The surface this binder covered on bL9c, a large ribosomal subunit protein from Gigartinales, was a patch of strands and adjoining loops that mixed hydrophobic side chains with charged ones.

The target sequence: MKKSIEIILTNSNNQLGKRGDIIKVASGYAFNYLIPKHLAELVTKGKLKHHHMIQRIEDKQLKEKAIQARKIQTQLQKISKISISKKFGERQQIFGSINEKEILNTIFNYTGQKFEKKQIKLQEIKNLGIYHINIQILNNISVEIKLQILPKLKGYI

The starting binder, a 91-residue minibinder: DREWIRELESLFRILKRVLEENGKDVKGATGVFRSVARSMKRIIKRISEREVRLILEFLVMRLKLVEESGDASDLEDALEEFEKFIRSLKQ

The predicted pose of the binder on its target:
Amino acid sequence: MKKSIEIILTNSNNQLGKRGDIIKVASGYAFNYLIPKHLAELVTKGKLKHHHMIQRIEDKQLKEKAIQARKIQTQLQKISKISISKKFGERQQIFGSINEKEILNTIFNYTGQKFEKKQIKLQEIKNLGIYHINIQILNNISVEIKLQILPKLKGYI
Amino acid sequence: DREWIRELESLFRILKRVLEENGKDVKGATGVFRSVARSMKRIIKRISEREVRLILEFLVMRLKLVEESGDASDLEDALEEFEKFIRSLKQ
């Protein structure tokens, strides 16, 4: 029966993991290669305690981030739509284009929430109409918002 | 001079009544949306101003979307734009 031991990686390794990871390996591999080469070190009670404490802190931070993302999701769901007025021509075609920056600025004006361009996926909008956009708040948390591209009315000026 | 503006106001009031008399679902008013859209298309033919015609064509498209969805929120959004448009014509 060959013994397995737990080690902590001191350097990142494409095959074994990242620096700081705790992994189980054969004792011979650890004692004859990894530890002498300064690629890992033995896990002590103190290091294991520290690792568990760090993991617990990271887990708490992830939960807090998810809670905040859900709050933002709920806020965006309440507005349900945003509107942008554009000059237009034949066949409802708009002059110019709608880009991510314009949409994000409109969302900020409605909600006070700032998002980056990479958080939305947008096809090119060429016409007046009703569109649906998806905003990625966190990895598994997103929201769909209705985007209205409306005619700019001459008489209102 | 522009009597078709009063016709548009009448059509607006018809649609507003549909919203007031129905809950979240306006699927039962499909015939009303079709009738209003036809009336708006007839009005469009009588308008000389190109920009006004294009805005009315957009509003007709909005009503078609309401008919397809049956969602009162889509009707409410369309009525908001319709009211803004009518107000702009009277200024």

All structures and binding effects here were computational estimates, and none was tested by experiment.

The binder met the target with its third and fourth helices. From the third, Leu54, Ile55 and Phe58 lay against a stretch of target that included Phe88, Leu128, Leu150 and Pro151. From the fourth, Asp74, Asp77 and Glu80 formed salt bridges with the target's Lys81, Lys146 or both. Each variant carried substitutions in the best binder so far, the working design, and was compared with it.

The first variant had alanine in place of Leu54 and valine in place of Lys84. The predicted effect on binding was a loss. Leucine had touched the target's Phe88, Gly89 and Glu90, with a backbone hydrogen bond to Gln92, whereas alanine reached only Phe88. Valine gave up a faint contact with the target's Leu153. Alanine was plausibly too small, though neither substitution was tested alone.

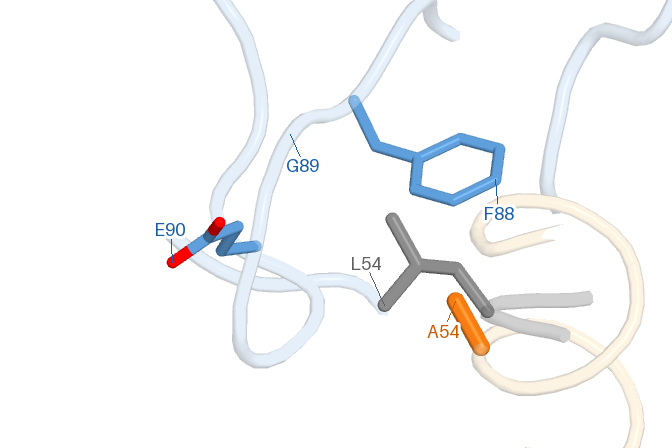
Alanine in place of Leu54 beside Phe88, Gly89 and Glu90, with the old side chain gray, the new one orange and target residues blue. Here and below, any dashes link polar atoms that lie close in one sampled model; the description keeps to bonds found in a majority of the models.

With methionine in place of Phe58, the binder was expected to lose much of its affinity. The ring had sat against the target's Gln92, Leu128, Leu150 and Pro151, and the variant could not be placed reliably. A flexible chain apparently could not stand in for that broad, rigid face.

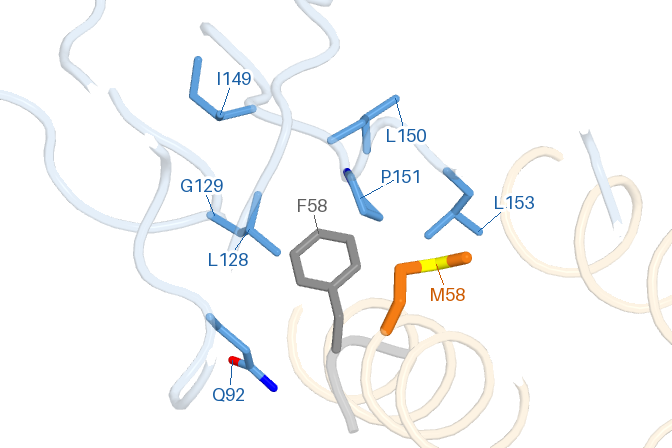
Methionine in place of Phe58, near the target's Gln92, Leu128, Leu150 and Pro151.

Tyrosine in place of Glu51 made modeled binding far worse. Glutamate had rested against the target's Lys154, a favorable neighbor for an acid. No dependable complex emerged with tyrosine, so the contacts could not show what it disturbed.

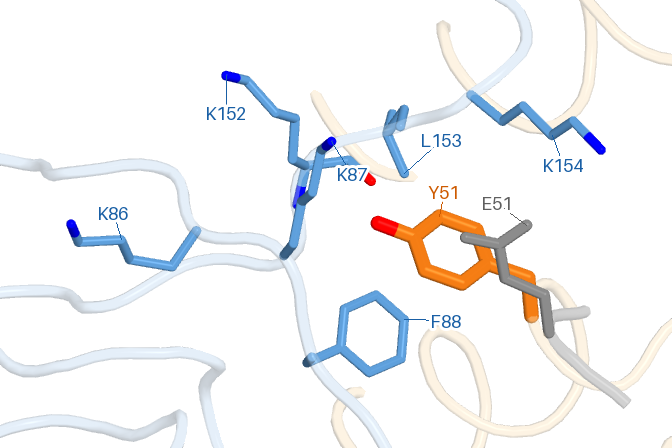
Tyrosine in place of Glu51, overlaid on the working design's pose near the target's Phe88 and Lys154.

For arginine in place of Glu57 together with lysine in place of Glu81, the prediction was a large loss. Glu57 had only grazed the target's Gln92, while Glu81 lay on its Leu150. The binding position became uncertain. Reversing both charges near a lysine-bearing surface may have been costly, but their effects could not be separated.

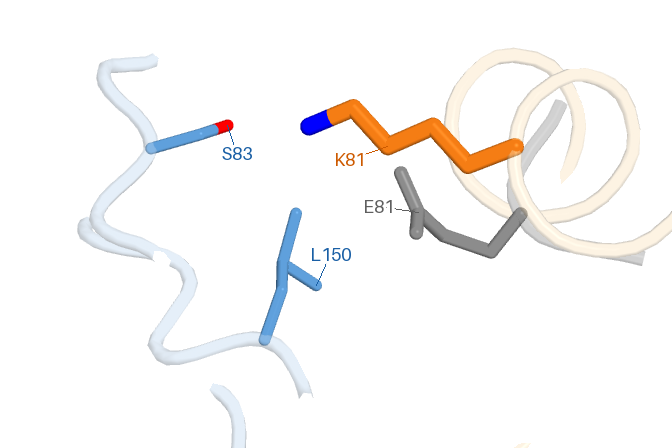
Lysine in place of Glu81, overlaid on the working design's pose near the target's Ser83 and Leu150.

A variant with leucine in place of both Glu81 and Arg87 was predicted to gain affinity. Position 81 traded contact with the target's Leu150 for Pro151, while position 87 made no lasting contact in either form. The binder's Met61 also picked up the target's Gln92, and its Asp77 reached Gln148. Replacing an acid beside hydrophobic residues seemed the likelier explanation, although it was not isolated. This became the working design.

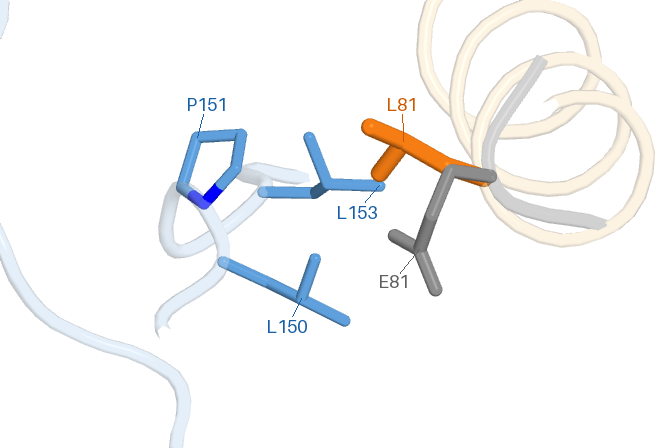
Leucine in place of Glu81, beside the target's Leu150, Pro151 and Leu153.

Computed binding was far worse with tyrosine in place of Phe58 and glycine in place of Arg62. Tyrosine kept the target's Leu128, Leu150 and Pro151 but lost Gln92 and Gly129. Glycine gave up arginine's packing on the target's Ile130 and its hydrogen bond to Gln148. The binder shifted, breaking the salt bridge from its Asp77 to the target's Lys146 and bringing its Glu57 near the target's like-charged Glu90. The added hydroxyl, the missing arginine or glycine's weak helix preference could each have contributed.

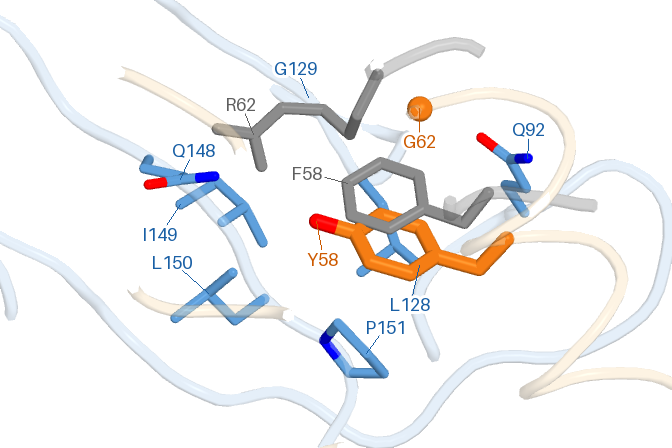
Tyrosine in place of Phe58 and glycine in place of Arg62, near the target's Leu128, Gln148, Leu150 and Pro151.

The computed verdict on glutamine in place of Phe58 and asparagine in place of Asp77 was a heavy loss. The pair removed the ring from its hydrophobic site and the charge that had paired with the target's Lys81 and Lys146. No trustworthy arrangement remained to show which mattered more.

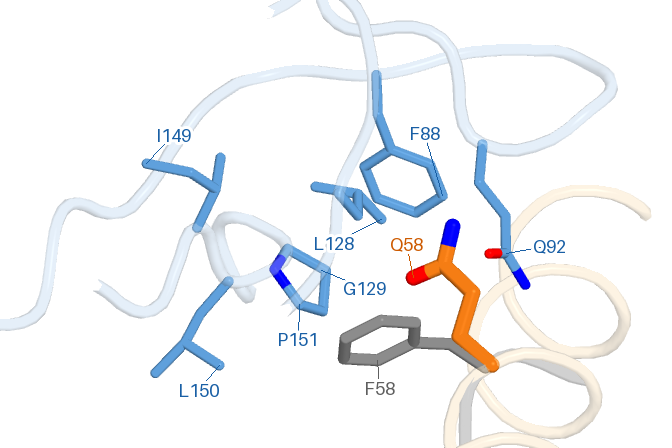
Glutamine in place of Phe58, overlaid on the working design's pose near the target's Leu128, Leu150 and Pro151.

With methionine in place of Leu54, the binder was expected to keep about the same affinity. Methionine retained the target's Phe88 and Gly89 and added Glu90, but the binder's Arg50 stopped packing on Glu90. That exchange may have evened out, and the working design kept leucine.

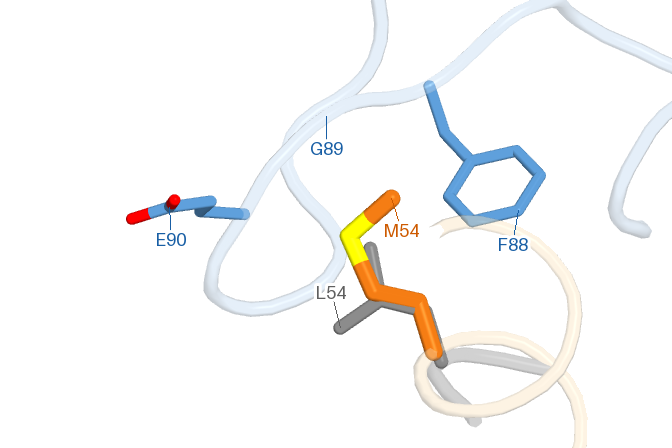
Methionine in place of Leu54, beside the target's Phe88, Gly89 and Glu90.

Serine in place of both Glu57 and Phe58 left predicted binding far worse, with no well-defined complex. Glu57 had only brushed the target's Gln92, so stripping the ring away from Leu128, Leu150 and Pro151 was the more probable cause.

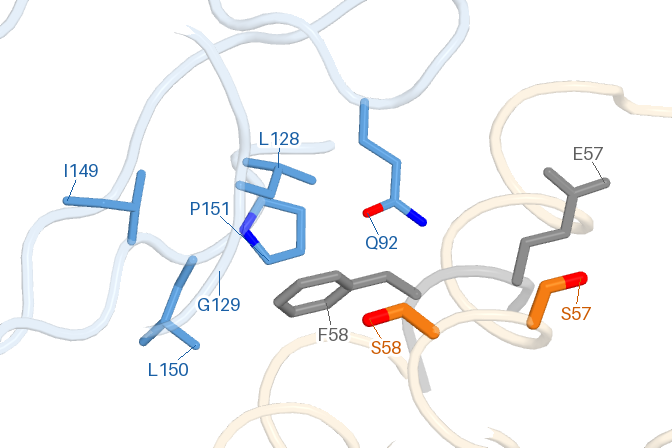
Serine in place of Glu57 and Phe58, near the target's Gln92, Leu128, Leu150 and Pro151.

For arginine in place of Lys27 and phenylalanine in place of Ala29, the prediction was essentially no change. Both sat in a binder loop that made no steady contact with the target before or after. Neither was carried forward.

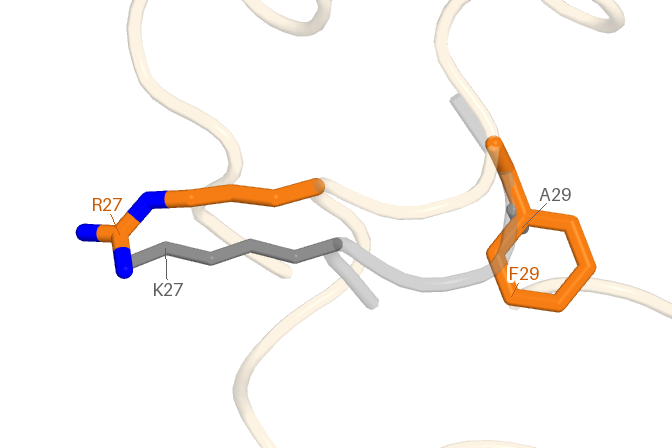
Arginine in place of Lys27 and phenylalanine in place of Ala29, with no target residue close enough to draw.

The variant with valine in place of Leu54 was predicted to gain affinity. Leucine had been touching the target's Phe88 and Gly89, and valine met Phe88, Glu90 and Gln92, although the binder's Met61 lost Gln92. A compact, branched side chain perhaps fitted this loop more snugly than leucine or methionine while offering more surface than alanine. Valine joined the working design.

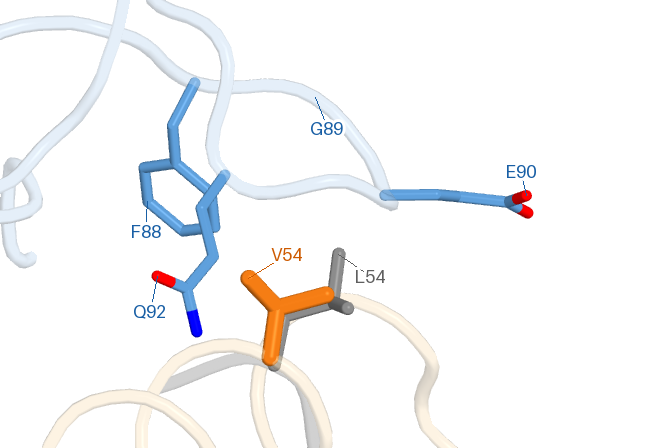
Valine in place of Leu54, beside the target's Phe88, Gly89, Glu90 and Gln92.

Modeled binding was better with arginine in place of Glu51 and phenylalanine in place of Leu81. Arginine gave up glutamate's salt bridge to the target's Lys154 but kept Phe88, lay against Tyr156 and hydrogen-bonded to that residue's backbone. Phenylalanine extended leucine's contact with the target's Pro151 to Leu150 and Leu153. The binder's Ile55, Phe85 and Ser88 also reached the target's Ile157. Engaging the end of the target chain may have explained the gain, and both substitutions were kept.

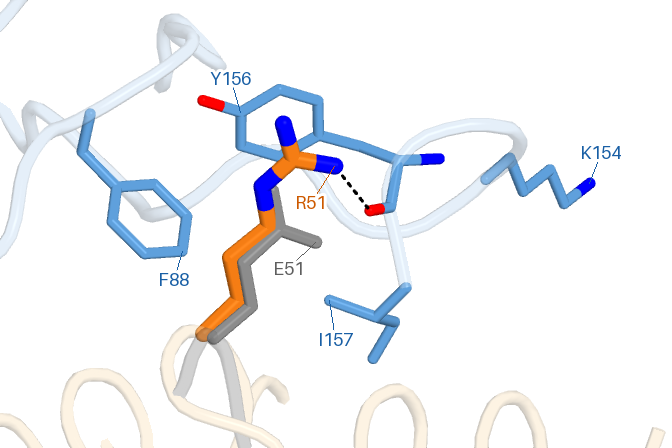
Arginine in place of Glu51, near the target's Phe88, Lys154, Tyr156 and Ile157.

Glutamate in place of Leu65 with tyrosine in place of Phe81 drew a prediction of little change. Position 65 only skimmed the target's Ile130 either way. Tyrosine preserved phenylalanine's contacts and added a hydrogen bond to the backbone of the target's Pro151, which may merely have replaced one to water. The working design stayed as it was.

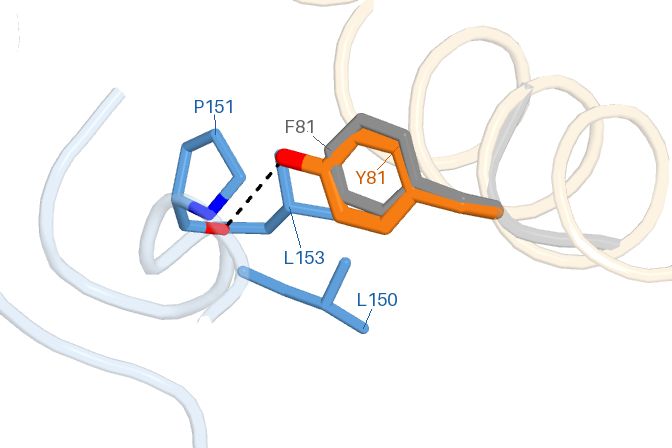
Tyrosine in place of Phe81, beside the target's Leu150, Pro151 and Leu153.

With methionine in place of Phe81, affinity was expected to hold roughly steady. Methionine kept the target's Pro151 but lost Leu150 and Leu153, while the binder's Phe58 regained Gly129. A ring was apparently optional here, which hinted that Arg51 had mattered in the earlier gain. Phenylalanine remained in the working design.

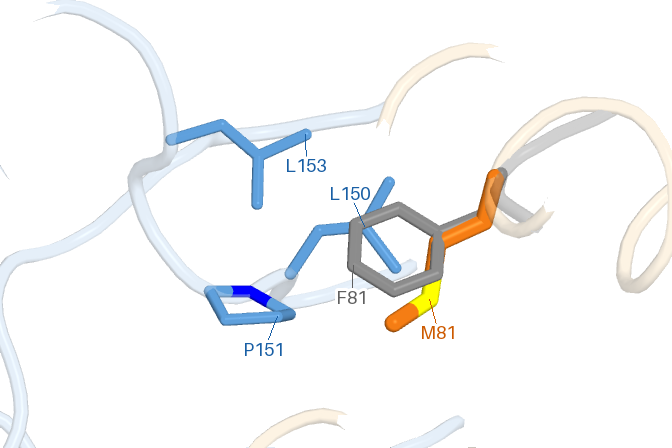
Methionine in place of Phe81, beside the target's Leu150, Pro151 and Leu153.

Glutamine in place of Glu57 gave computed binding on par with the working design and was not adopted. Both side chains only grazed the target's Gln92, suggesting that the negative charge contributed little.

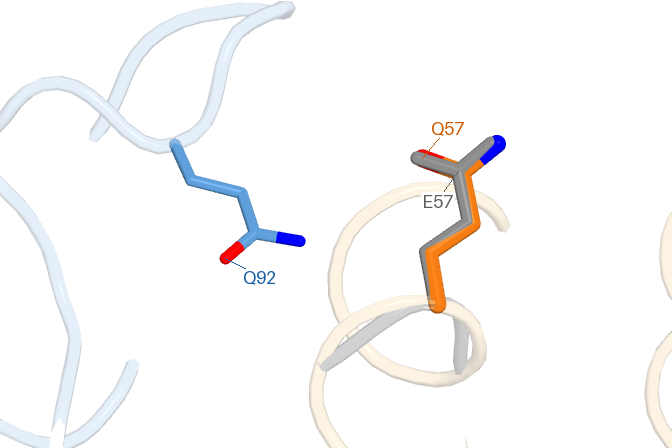
Glutamine in place of Glu57, near the target's Gln92.

For leucine in place of both Ile55 and Phe58, the prediction was a large loss. Position 55 kept the target's Phe88 and Pro151 and swapped Ile157 for Leu153, but position 58 retained only Gln92. The binder moved, separating its Val54 from the target's Phe88 and its Asp74 from Lys146. Hydrophobicity alone seemed insufficient at position 58, though the neighboring substitution may have shared the cost.

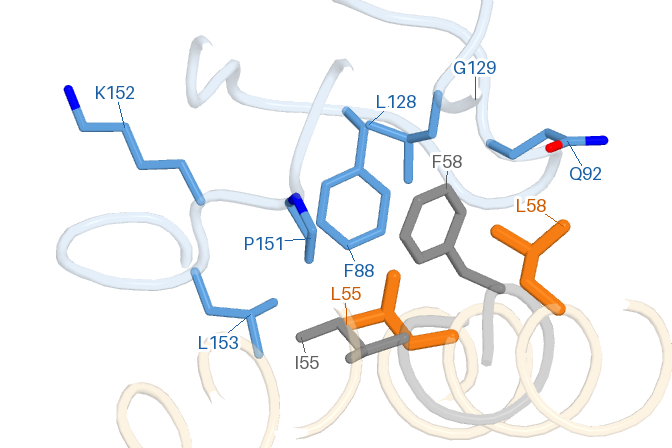
Leucine in place of Ile55 and Phe58, near the target's Phe88, Gln92, Leu128 and Pro151.

A variant with isoleucine in place of Phe58 and tryptophan in place of Phe81 was predicted to lose affinity. Isoleucine held the target's Leu128 and Pro151 but not Gln92 or Leu150, and tryptophan also lost Leu150. The binder's Arg51 and Arg62 gave up their hydrogen bonds to the target's Tyr156 and Gln148. New contacts, including a hydrogen bond from the binder's Glu57 to the target's Gln92, apparently did not compensate.

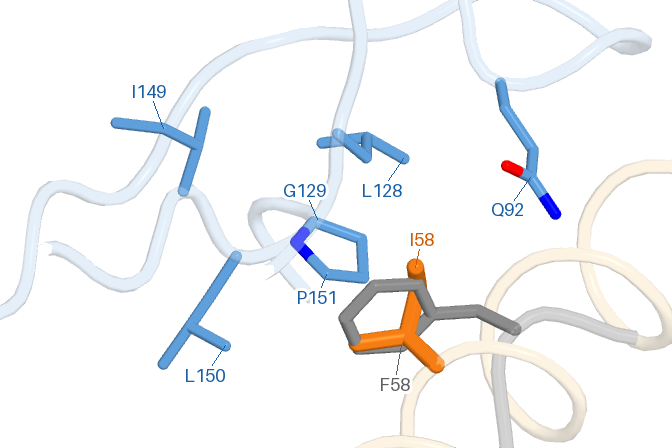
Isoleucine in place of Phe58, near the target's Gln92, Leu128, Leu150 and Pro151.

Glutamine in place of Asp74 made modeled binding far worse. Aspartate had formed a salt bridge with the target's Lys146, whereas neutral glutamine only brushed Lys146 and Ile130. As the sole substitution, it pointed to that charge pair as an important anchor.

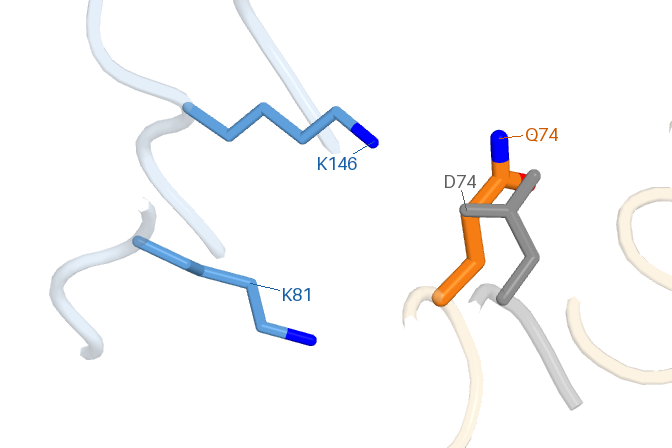
Glutamine in place of Asp74, near the target's Lys81 and Lys146.

The best design overall carried arginine in place of Glu51, valine in place of Leu54, phenylalanine in place of Glu81 and leucine in place of Arg87. It was predicted to bind far better than the starting binder, with a confidently modeled interface.

Its sequence: DREWIRELESLFRILKRVLEENGKDVKGATGVFRSVARSMKRIIKRISERRVRVILEFLVMRLKLVEESGDASDLEDALEFFEKFILSLKQ

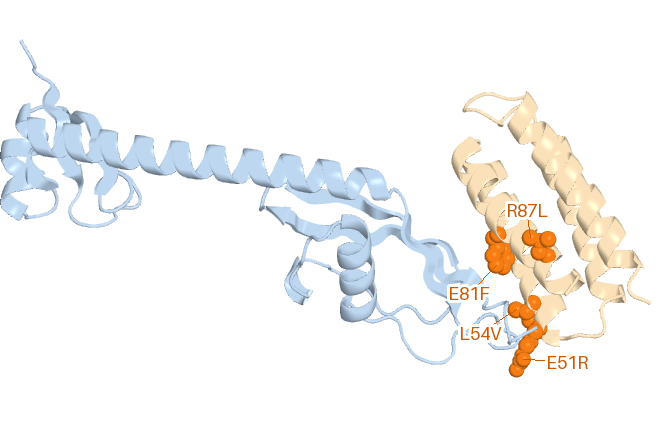
The final complex, with the target pale blue, the binder pale orange and side chains that differ from the start as orange spheres.

The predictions favored a hydrophobic center built on the binder's Phe58, set against the target's Gln92, Leu128, Leu150 and Pro151. Every variant that replaced it fared worse, although only methionine was tried alone. Beside it, the preferred arrangement had compact valine at 54 and isoleucine at 55 against the target's Phe88. Position 81 favored a sizable, uncharged side chain on the target's Pro151, with phenylalanine, tyrosine and methionine all serving.

Around that center, the models favored acids at binder positions 74, 77 and 80 facing the target's Lys81 and Lys146, with the clearest evidence for Asp74. The binder's Arg50, Arg51 and Arg62 engaged the target's Glu90, Tyr156 and Gln148, respectively, and its Phe85 and Ser88 covered Ile157. The changes to avoid were replacing Phe58, neutralizing Asp74 and putting tyrosine at 51. Alanine at 54, glycine at 62 and added positive charge at 57 and 81 were also suspect, though each appeared only in a pair of substitutions.